# Designing a Minibinder for a Kinase Association Domain

How does a small protein cover a surface where oily and charged side chains lie side by side? Burying leucine and phenylalanine is generally favorable, but stripping water from aspartate or arginine costs energy unless a polar partner replaces it. This is the problem posed by our target, a calcium/calmodulin-dependent protein kinase II association-domain protein from Chlorobiaceae. Every structure and binding outcome here is a computed prediction, not a measurement.

Target sequence: MITSTPPAMRYQNAEEVLSEWITGICTGKIEKVEQLYHEQAVLIPTFSPHTVSTTEGIRHYFEQLATRDNLQVRLYEKSLKKQFLGGSAWILSGTYAFEFEVDQLLLTFPSRFTFAVNLEYERPIIHHHSSQLPRNLS

Starting binder, 71 residues: MSITEEAERILREALEKAGDDPEEILAAIRRAARETGFPEVRPSSFKLPGWGPEDIVDVAIEFFEKLEEQQ

Structure prediction before any mutation:
């Protein structure tokens, strides 16, 4: 009987996953962004009212987002919080801003996020919730 | 009333009346642009793939805020 060697983990920490996500968005490499999401991942995206739970839906969302002129994501580094869930599972929470141009003006949309990742998976993002900060805070 | 406040008023009134029709929001952007002194604004720039009326309003309000900051 032949036994297999367990595969090495692709990502060594949750911050690496977040960094790859940001880089993929900022460089327009949407295939690499989609490849971070587990086949059973759930995405609740900033710029759609729909919860997305298929690989094809996640790719479509980011393909549409990437049509924005000069699309960037900027992490607010001091906002980042990390929680260990046991095993290889982690939660990252914080604030980043989506930036893109509309009618030649650069617009900024600060958004609160939560990533749930499991580093045992080649596609480690299992849940991603991203919501725009309320515009009018009193 | 500031540029942003006037634009927001116009856009939110249109949103209440528009239902799911993004073209009504684009028309409101044209009106807001004219009334706030920016007739060169192109409402078609706000017709983004996959965005509904609420999303277009949110983007447009930020846009007018940026215009105001540049004054």
């Amino acid at each position: 009987m032949i036994t297999s060697t367990p595969p090495a983990m692709r990502y060594q920490n949750a911050e690496e996953v977040l960094s790859e996500w940001i880089t993929g968005i900022c460089t327009g490499k949407i295939e690499k962004v989609e490849q971070l999401y587990h086949e059973q991942a759930v995405l609740i995206p900033t710029f759609s009212p729909h919860t997305v739970s298929t690989t094809e839906g996640i790719r479509h969302y980011f393909e549409q987002l990437a049509t924005r002129d000069n699309l960037q994501v900027r992490l607010y580094e001091k906002s980042l919080k990390k929680q260990f869930l046991g095993g290889s599972a982690w939660i990252l929470s914080g604030t980043y801003a989506f930036e893109f141009e509309v009618d030649q003006l650069l617009l900024t949309f600060p958004s609160r996020f939560t990533f749930a990742v499991n580093l045992e998976y080649e596609r480690p993002i299992i849940h991603h919730h991203s919501s725009q900060l309320p515009r009018n805070l009193s | 009333m500031s540029i942003t406040e006037e634009a927001e008023r116009i856009l939110r009134e249109a949103l209440e009346k528009a239902g799911d029709d993004p073209e009504e929001i684009l028309a409101a952007i044209r009106r807001a642009a004219r009334e706030t002194g920016f007739p060169e604004v192109r409402p078609s720039s706000f017709k983004l793939p996959g965005w509904g009326p609420e999303d277009i309003v949110d983007v447009a309000i930020e846009f007018f805020e940026k215009l105001e900051e540049q004054q």

The binder's third helix lies against target strand residues, including L105, L107 and F109, and forms salt bridges with target R135. The binder loop preceding that helix meets target F47, R68, F100, V102 and D103. Each round makes swaps in the working design, the best so far, and is compared with it.

## Round 1: F46W + E62Q

As a result of F46W + E62Q, predicted affinity is lost. Binder W46 keeps the loop's contact with target V102 and hydrogen-bonds to D103, but binder R42 and S45 lose their own hydrogen bonds there. On helix 3, Q62 trades a salt bridge with target R135 for a hydrogen bond to the target T108 backbone. The new bonds apparently do not repay the old.

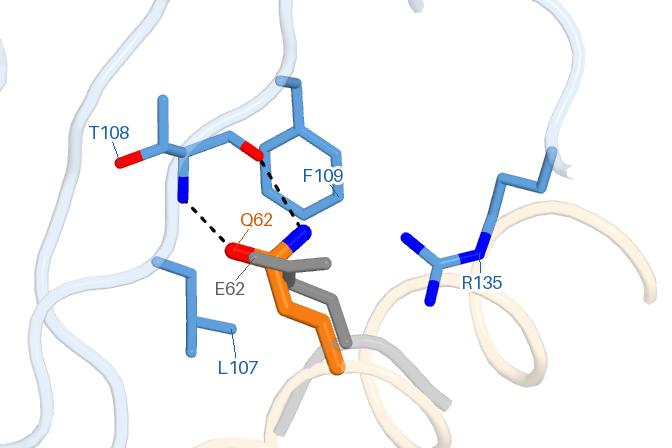
E62Q near target L107, T108, F109 and R135, with the old side chain gray, the new one orange and target residues blue. Throughout, dashed lines are the polar contacts of just the one model drawn; the discussion ignores those that don't recur across predictions.

## Round 2: V41R + D58L

In this model, V41R + D58L appears to leave the binder far worse at binding. Binder V41, in the loop, only grazes target D103, while D58, on helix 3, skirts target F109, Q132 and R135. The variant cannot be placed reliably, so contacts do not explain the loss.

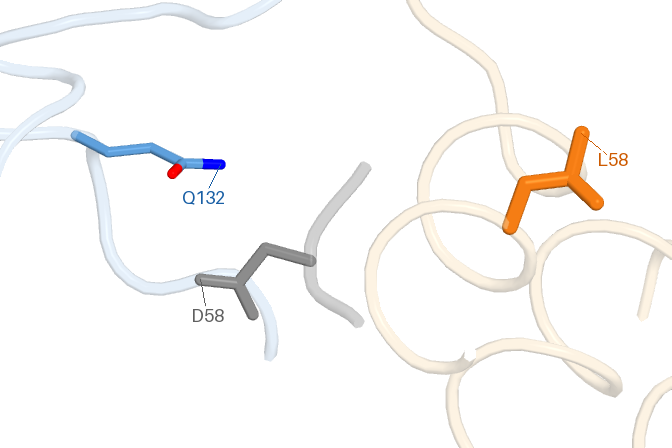
D58L near target Q132, with the variant laid onto the earlier pose.

## Round 3: S45A + W51F

Computed scoring of S45A + W51F places it above the working design. In the binder loop, A45 gives up a hydrogen bond but still rests against target D103. Binder F51 retains target F47, R68 and F100 and adds L65, while binder D55 now meets target F47. The smaller ring may fit this largely hydrophobic patch better, though neither swap is tested alone. Both carry forward.

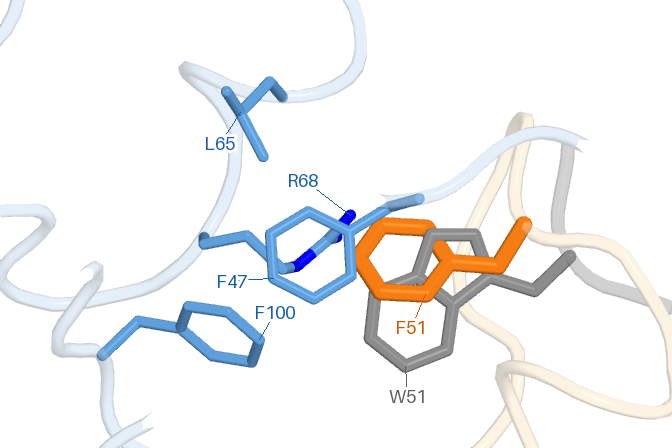
W51F among target F47, L65, R68 and F100.

## Round 4: D58N + Q70R

What D58N + Q70R does to predicted binding is strengthen it. On helix 3, N58 remains peripheral, while R70 settles against target L105, plausibly using the hydrocarbon stretch of its side chain. Elsewhere, binder G52 gains a backbone-to-backbone hydrogen bond with target F47, and binder E8 leaves target L137. Both swaps join the working design.

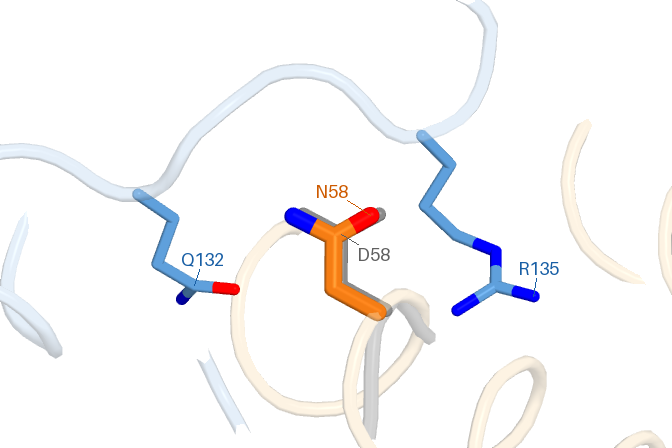
D58N beside target Q132 and R135.

## Round 5: R42H + P49Y

If R42H + P49Y is tested, it is expected to come out behind the working design. Binder H42 loses arginine's salt bridge to target D103. Binder Y49, despite its bulk, only brushes target Q64 and R68, whereas proline sits against Q64. Loosening either loop contact could account for the decline.

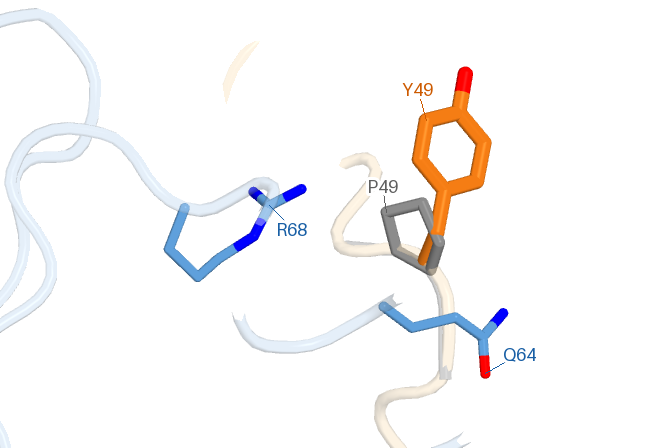
P49Y near target Q64 and R68.

## Round 6: E40G + D55A

Were the binder to take on E40G + D55A, the predicted result would be improved binding. Loop position 40 has no lasting target contact before or after. On helix 3, A55 stays against target F47 but loses aspartate's hydrogen bond to the target S48 backbone. Removing a charge beside an aromatic ring may be worth more than that bond, although glycine could also help the loop settle. Both swaps are kept.

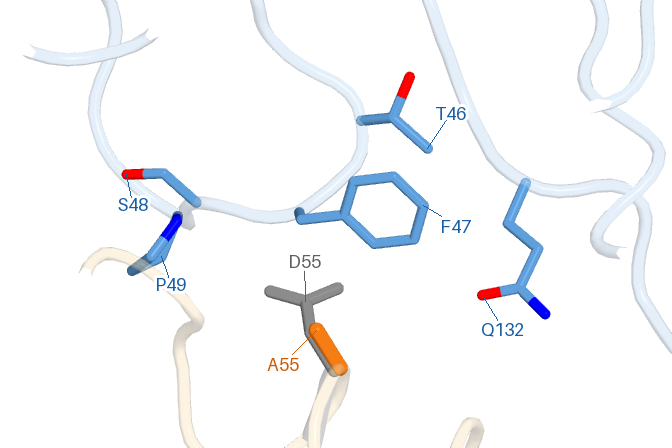
D55A with target T46, F47, S48, P49 and Q132.

## Round 7: E65R + R70E

With E65R + R70E, predicted affinity is neither clearly gained nor lost. Binder positions 65 and 62 both lose their salt bridges to target R135, and binder E70 draws back from target L105. These helix 3 contacts may contribute little on balance, as is common for salt bridges exposed to water. The working design stays unchanged.

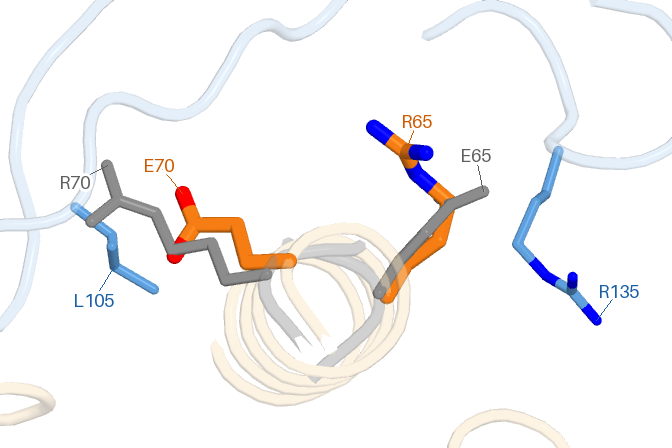
E65R + R70E with target L105 and R135.

## Round 8: T4S + E62A

In this model, T4S + E62A leaves the binder about as good at binding as before. On helix 1, S4 loses a glancing contact with target R135, which binder R12, a like charge, now approaches. Binder A62 keeps target F109 but gives up L107 and the R135 salt bridge. Glutamate seems dispensable here, but neither swap is adopted.

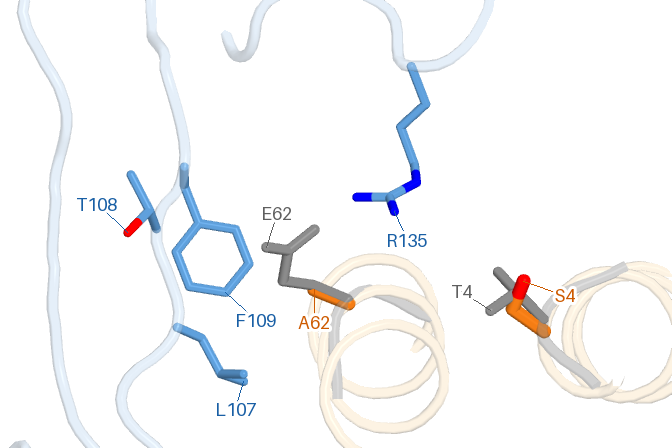
T4S + E62A with target L107, T108, F109 and R135.

## Round 9: L48I + V59G

Computed scoring puts L48I + V59G far below the working design. Binder I48 preserves the loop's contact with target R68, but G59 scarcely reaches target F109, against which valine rests. Binder F51, E62 and K66 also lose packing, despite a new hydrogen bond from E62 to target T108. Glycine plausibly leaves a cavity and destabilizes helix 3, though L48I may share the cost.

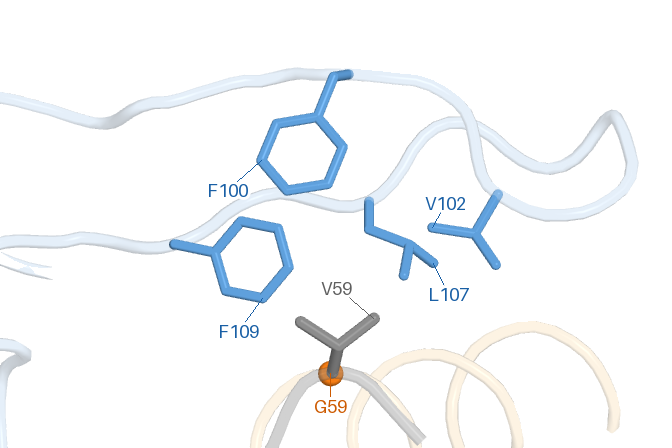
V59G facing target F100, V102, L107 and F109.

## Round 10: I61Y + F63M

The modeled effect of I61Y + F63M is to weaken binding. On helix 3, Y61 meets target R135 as isoleucine does. Binder M63 holds target V102 and L105 but loses D103 and L107, suggesting that a flexible chain covers this surface less well than a broad ring.

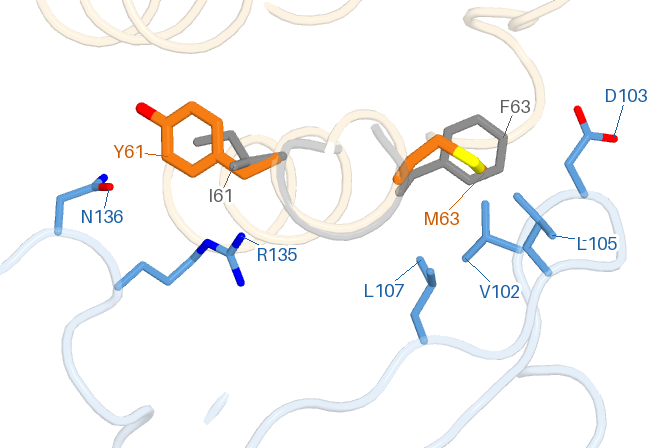
I61Y + F63M with target V102, D103, L105, L107, R135 and N136.

## Round 11: G50K + E62A

If tested, G50K + E62A is predicted to trail the working design. In the binder loop, K50 gains packing against target H60 and Q64. Binder A62 again loses target L107 and R135, and binder K66 also leaves L107. Since E62A is tolerated alongside T4S, suspicion falls on G50K or the combination, perhaps because the loop needs glycine's backbone freedom.

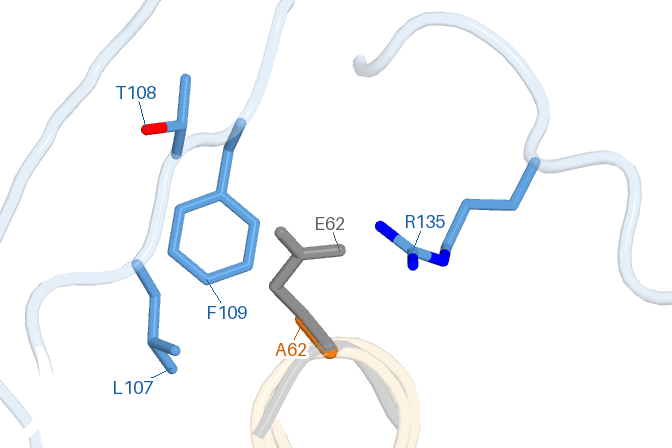
E62A beside target L107, T108, F109 and R135.

## Round 12: A45N + E62M

Were the binder to take on A45N + E62M, predicted binding would hardly change. Binder N45 has only a light touch on target V102 and D103, and binder M62 keeps target F109 without L107 or R135. Binder K66 loses target L107, while binder V59 gains target F100, possibly compensating. The swaps are not retained.

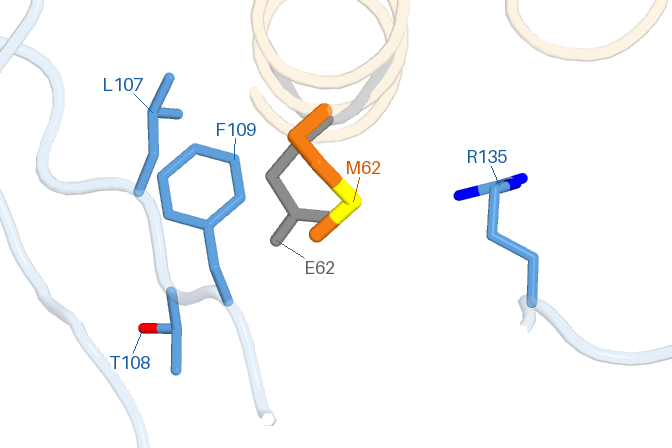
E62M beside target L107, T108, F109 and R135.

## Round 13: A45I + P49Q

As a result of A45I + P49Q, computed affinity stays about level. Binder I45 adds target V102 to its D103 contact, binder Q49 maintains target Q64, and binder E62 gains a hydrogen bond to the target T108 backbone. The added contacts bring no clear predicted benefit, and the working design stands.

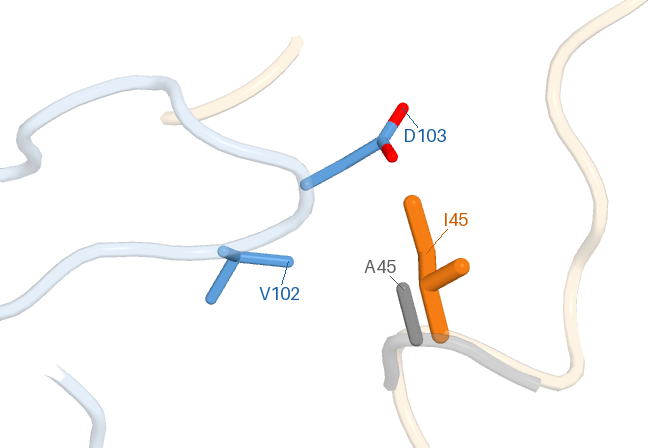
A45I next to target V102 and D103.

## Round 14: E65L + L67D

In this model, E65L + L67D appears to make a worse binder. On helix 3, L65 replaces a salt bridge with packing against target R135 and L137. Binder D67 still meets target L105, but now presents a charge to an oily side chain. That mismatch is the likelier cause, since round 7 tolerates losing the bridge.

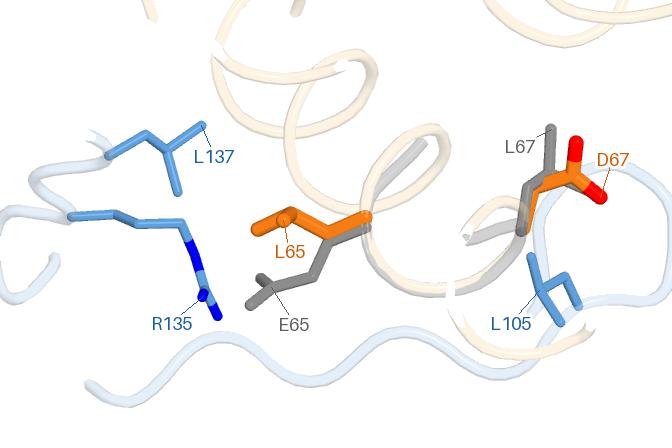
E65L + L67D with target L105, R135 and L137.

## Round 15: L48P + F51L

Computed scoring of L48P + F51L places it far beneath the working design. Binder P48 still touches target R68, but binder L51 keeps only target F47, losing L65, R68 and F100. Binder G52 and A55 also lose their hold on target F47. Leucine seems unable to fill the ring's place, and proline may distort the loop.

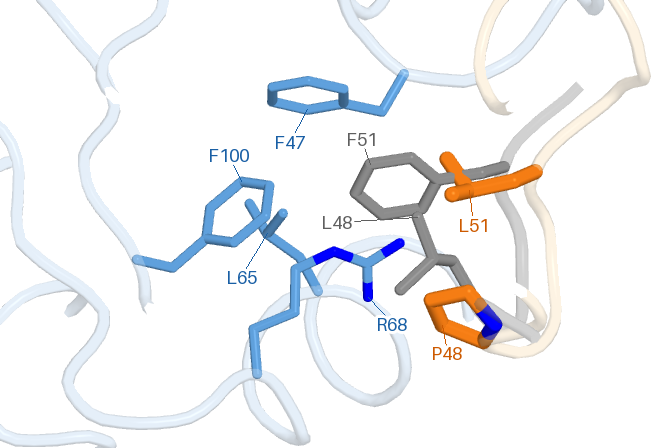
L48P + F51L among target F47, L65, R68 and F100.

## Round 16: V41D + L48D

What V41D + L48D does to predicted binding is weaken it greatly. Binder position 41 remains off the interface, and D48 loses target R68 despite their opposite charges. The loop appears to shift: binder P49 engages target Q64 and R68, binder F51 leaves target R68 and F100 for Y61, and binder A45 leaves target D103. A nearby arginine does not guarantee a salt bridge.

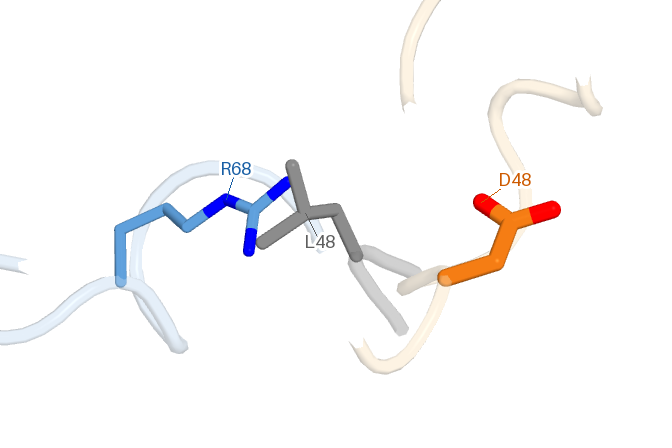
L48D with target R68.

## Round 17: N58D + V59I

If N58D + V59I is tested, it is expected to fall behind the working design. Binder I59 reaches target F47 and F100 as well as F109, and binder R42 gains contact with target D103. However, binder D58 loosens from target Q132, and binder P49 leaves target Q64. The restored charge or crowding by isoleucine could outweigh the gains.

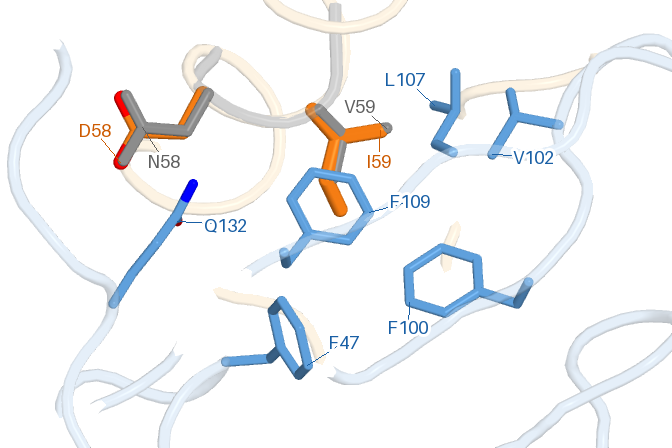
N58D + V59I with target F47, F100, V102, L107, F109 and Q132.

## Round 18: R42M + K66F

Were the binder to take on R42M + K66F, the predicted result would be a large loss of binding. Beforehand, loop residue R42 lightly touches target D103, and helix residue K66 lies against target L107. Both swaps remove positive charges, but without a trustworthy model of the complex, the cause remains unknown.

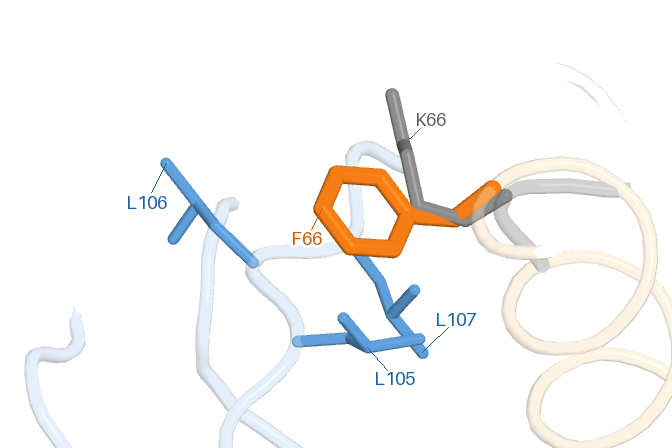
K66F near target L105, L106 and L107, with the variant laid onto the earlier pose.

## The resulting design

The best design overall comes from round 6 and carries E40G + S45A + W51F + D55A + D58N + Q70R. It is predicted to bind far better than the start, with a confidently modeled interface.

Final sequence: MSITEEAERILREALEKAGDDPEEILAAIRRAARETGFPGVRPSAFKLPGFGPEAIVNVAIEFFEKLEERQ

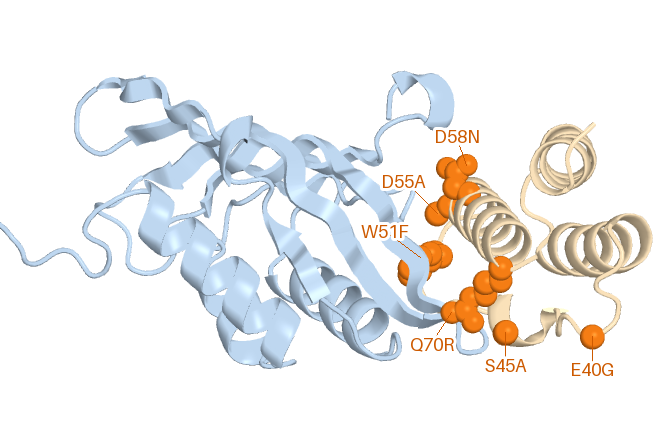
The whole complex, with the target pale blue, the binder pale orange and side chains that differ from the start as orange spheres.

## What this target wants from a binder

Because the swaps come in pairs, preferences at single positions are inferences. In the binder loop, the predictions favor phenylalanine at 51, set among target F47, L65, R68 and F100. Around it, they favor leucine at 48 against target R68, glycine at 50, and a small, uncharged residue at 55, with the binder G52 backbone bonded to target F47.

Along helix 3, they favor valine at 59 against target F109, phenylalanine at 63 across target V102, L105 and L107, and leucine at 67 against target L105. Neutral, polar asparagine suits binder position 58. Binder positions 45, 62, 65 and 70 tolerate some variation, and the salt bridges to target R135 appear optional.

The predictions argue against acids at binder positions 48 and 67, glycine at 59, replacing the rings at 51 and 63 with aliphatic chains, and making 42 and 66 hydrophobic together. Overall, they favor well-fitted nonpolar packing over simply adding contacts or hydrogen bonds.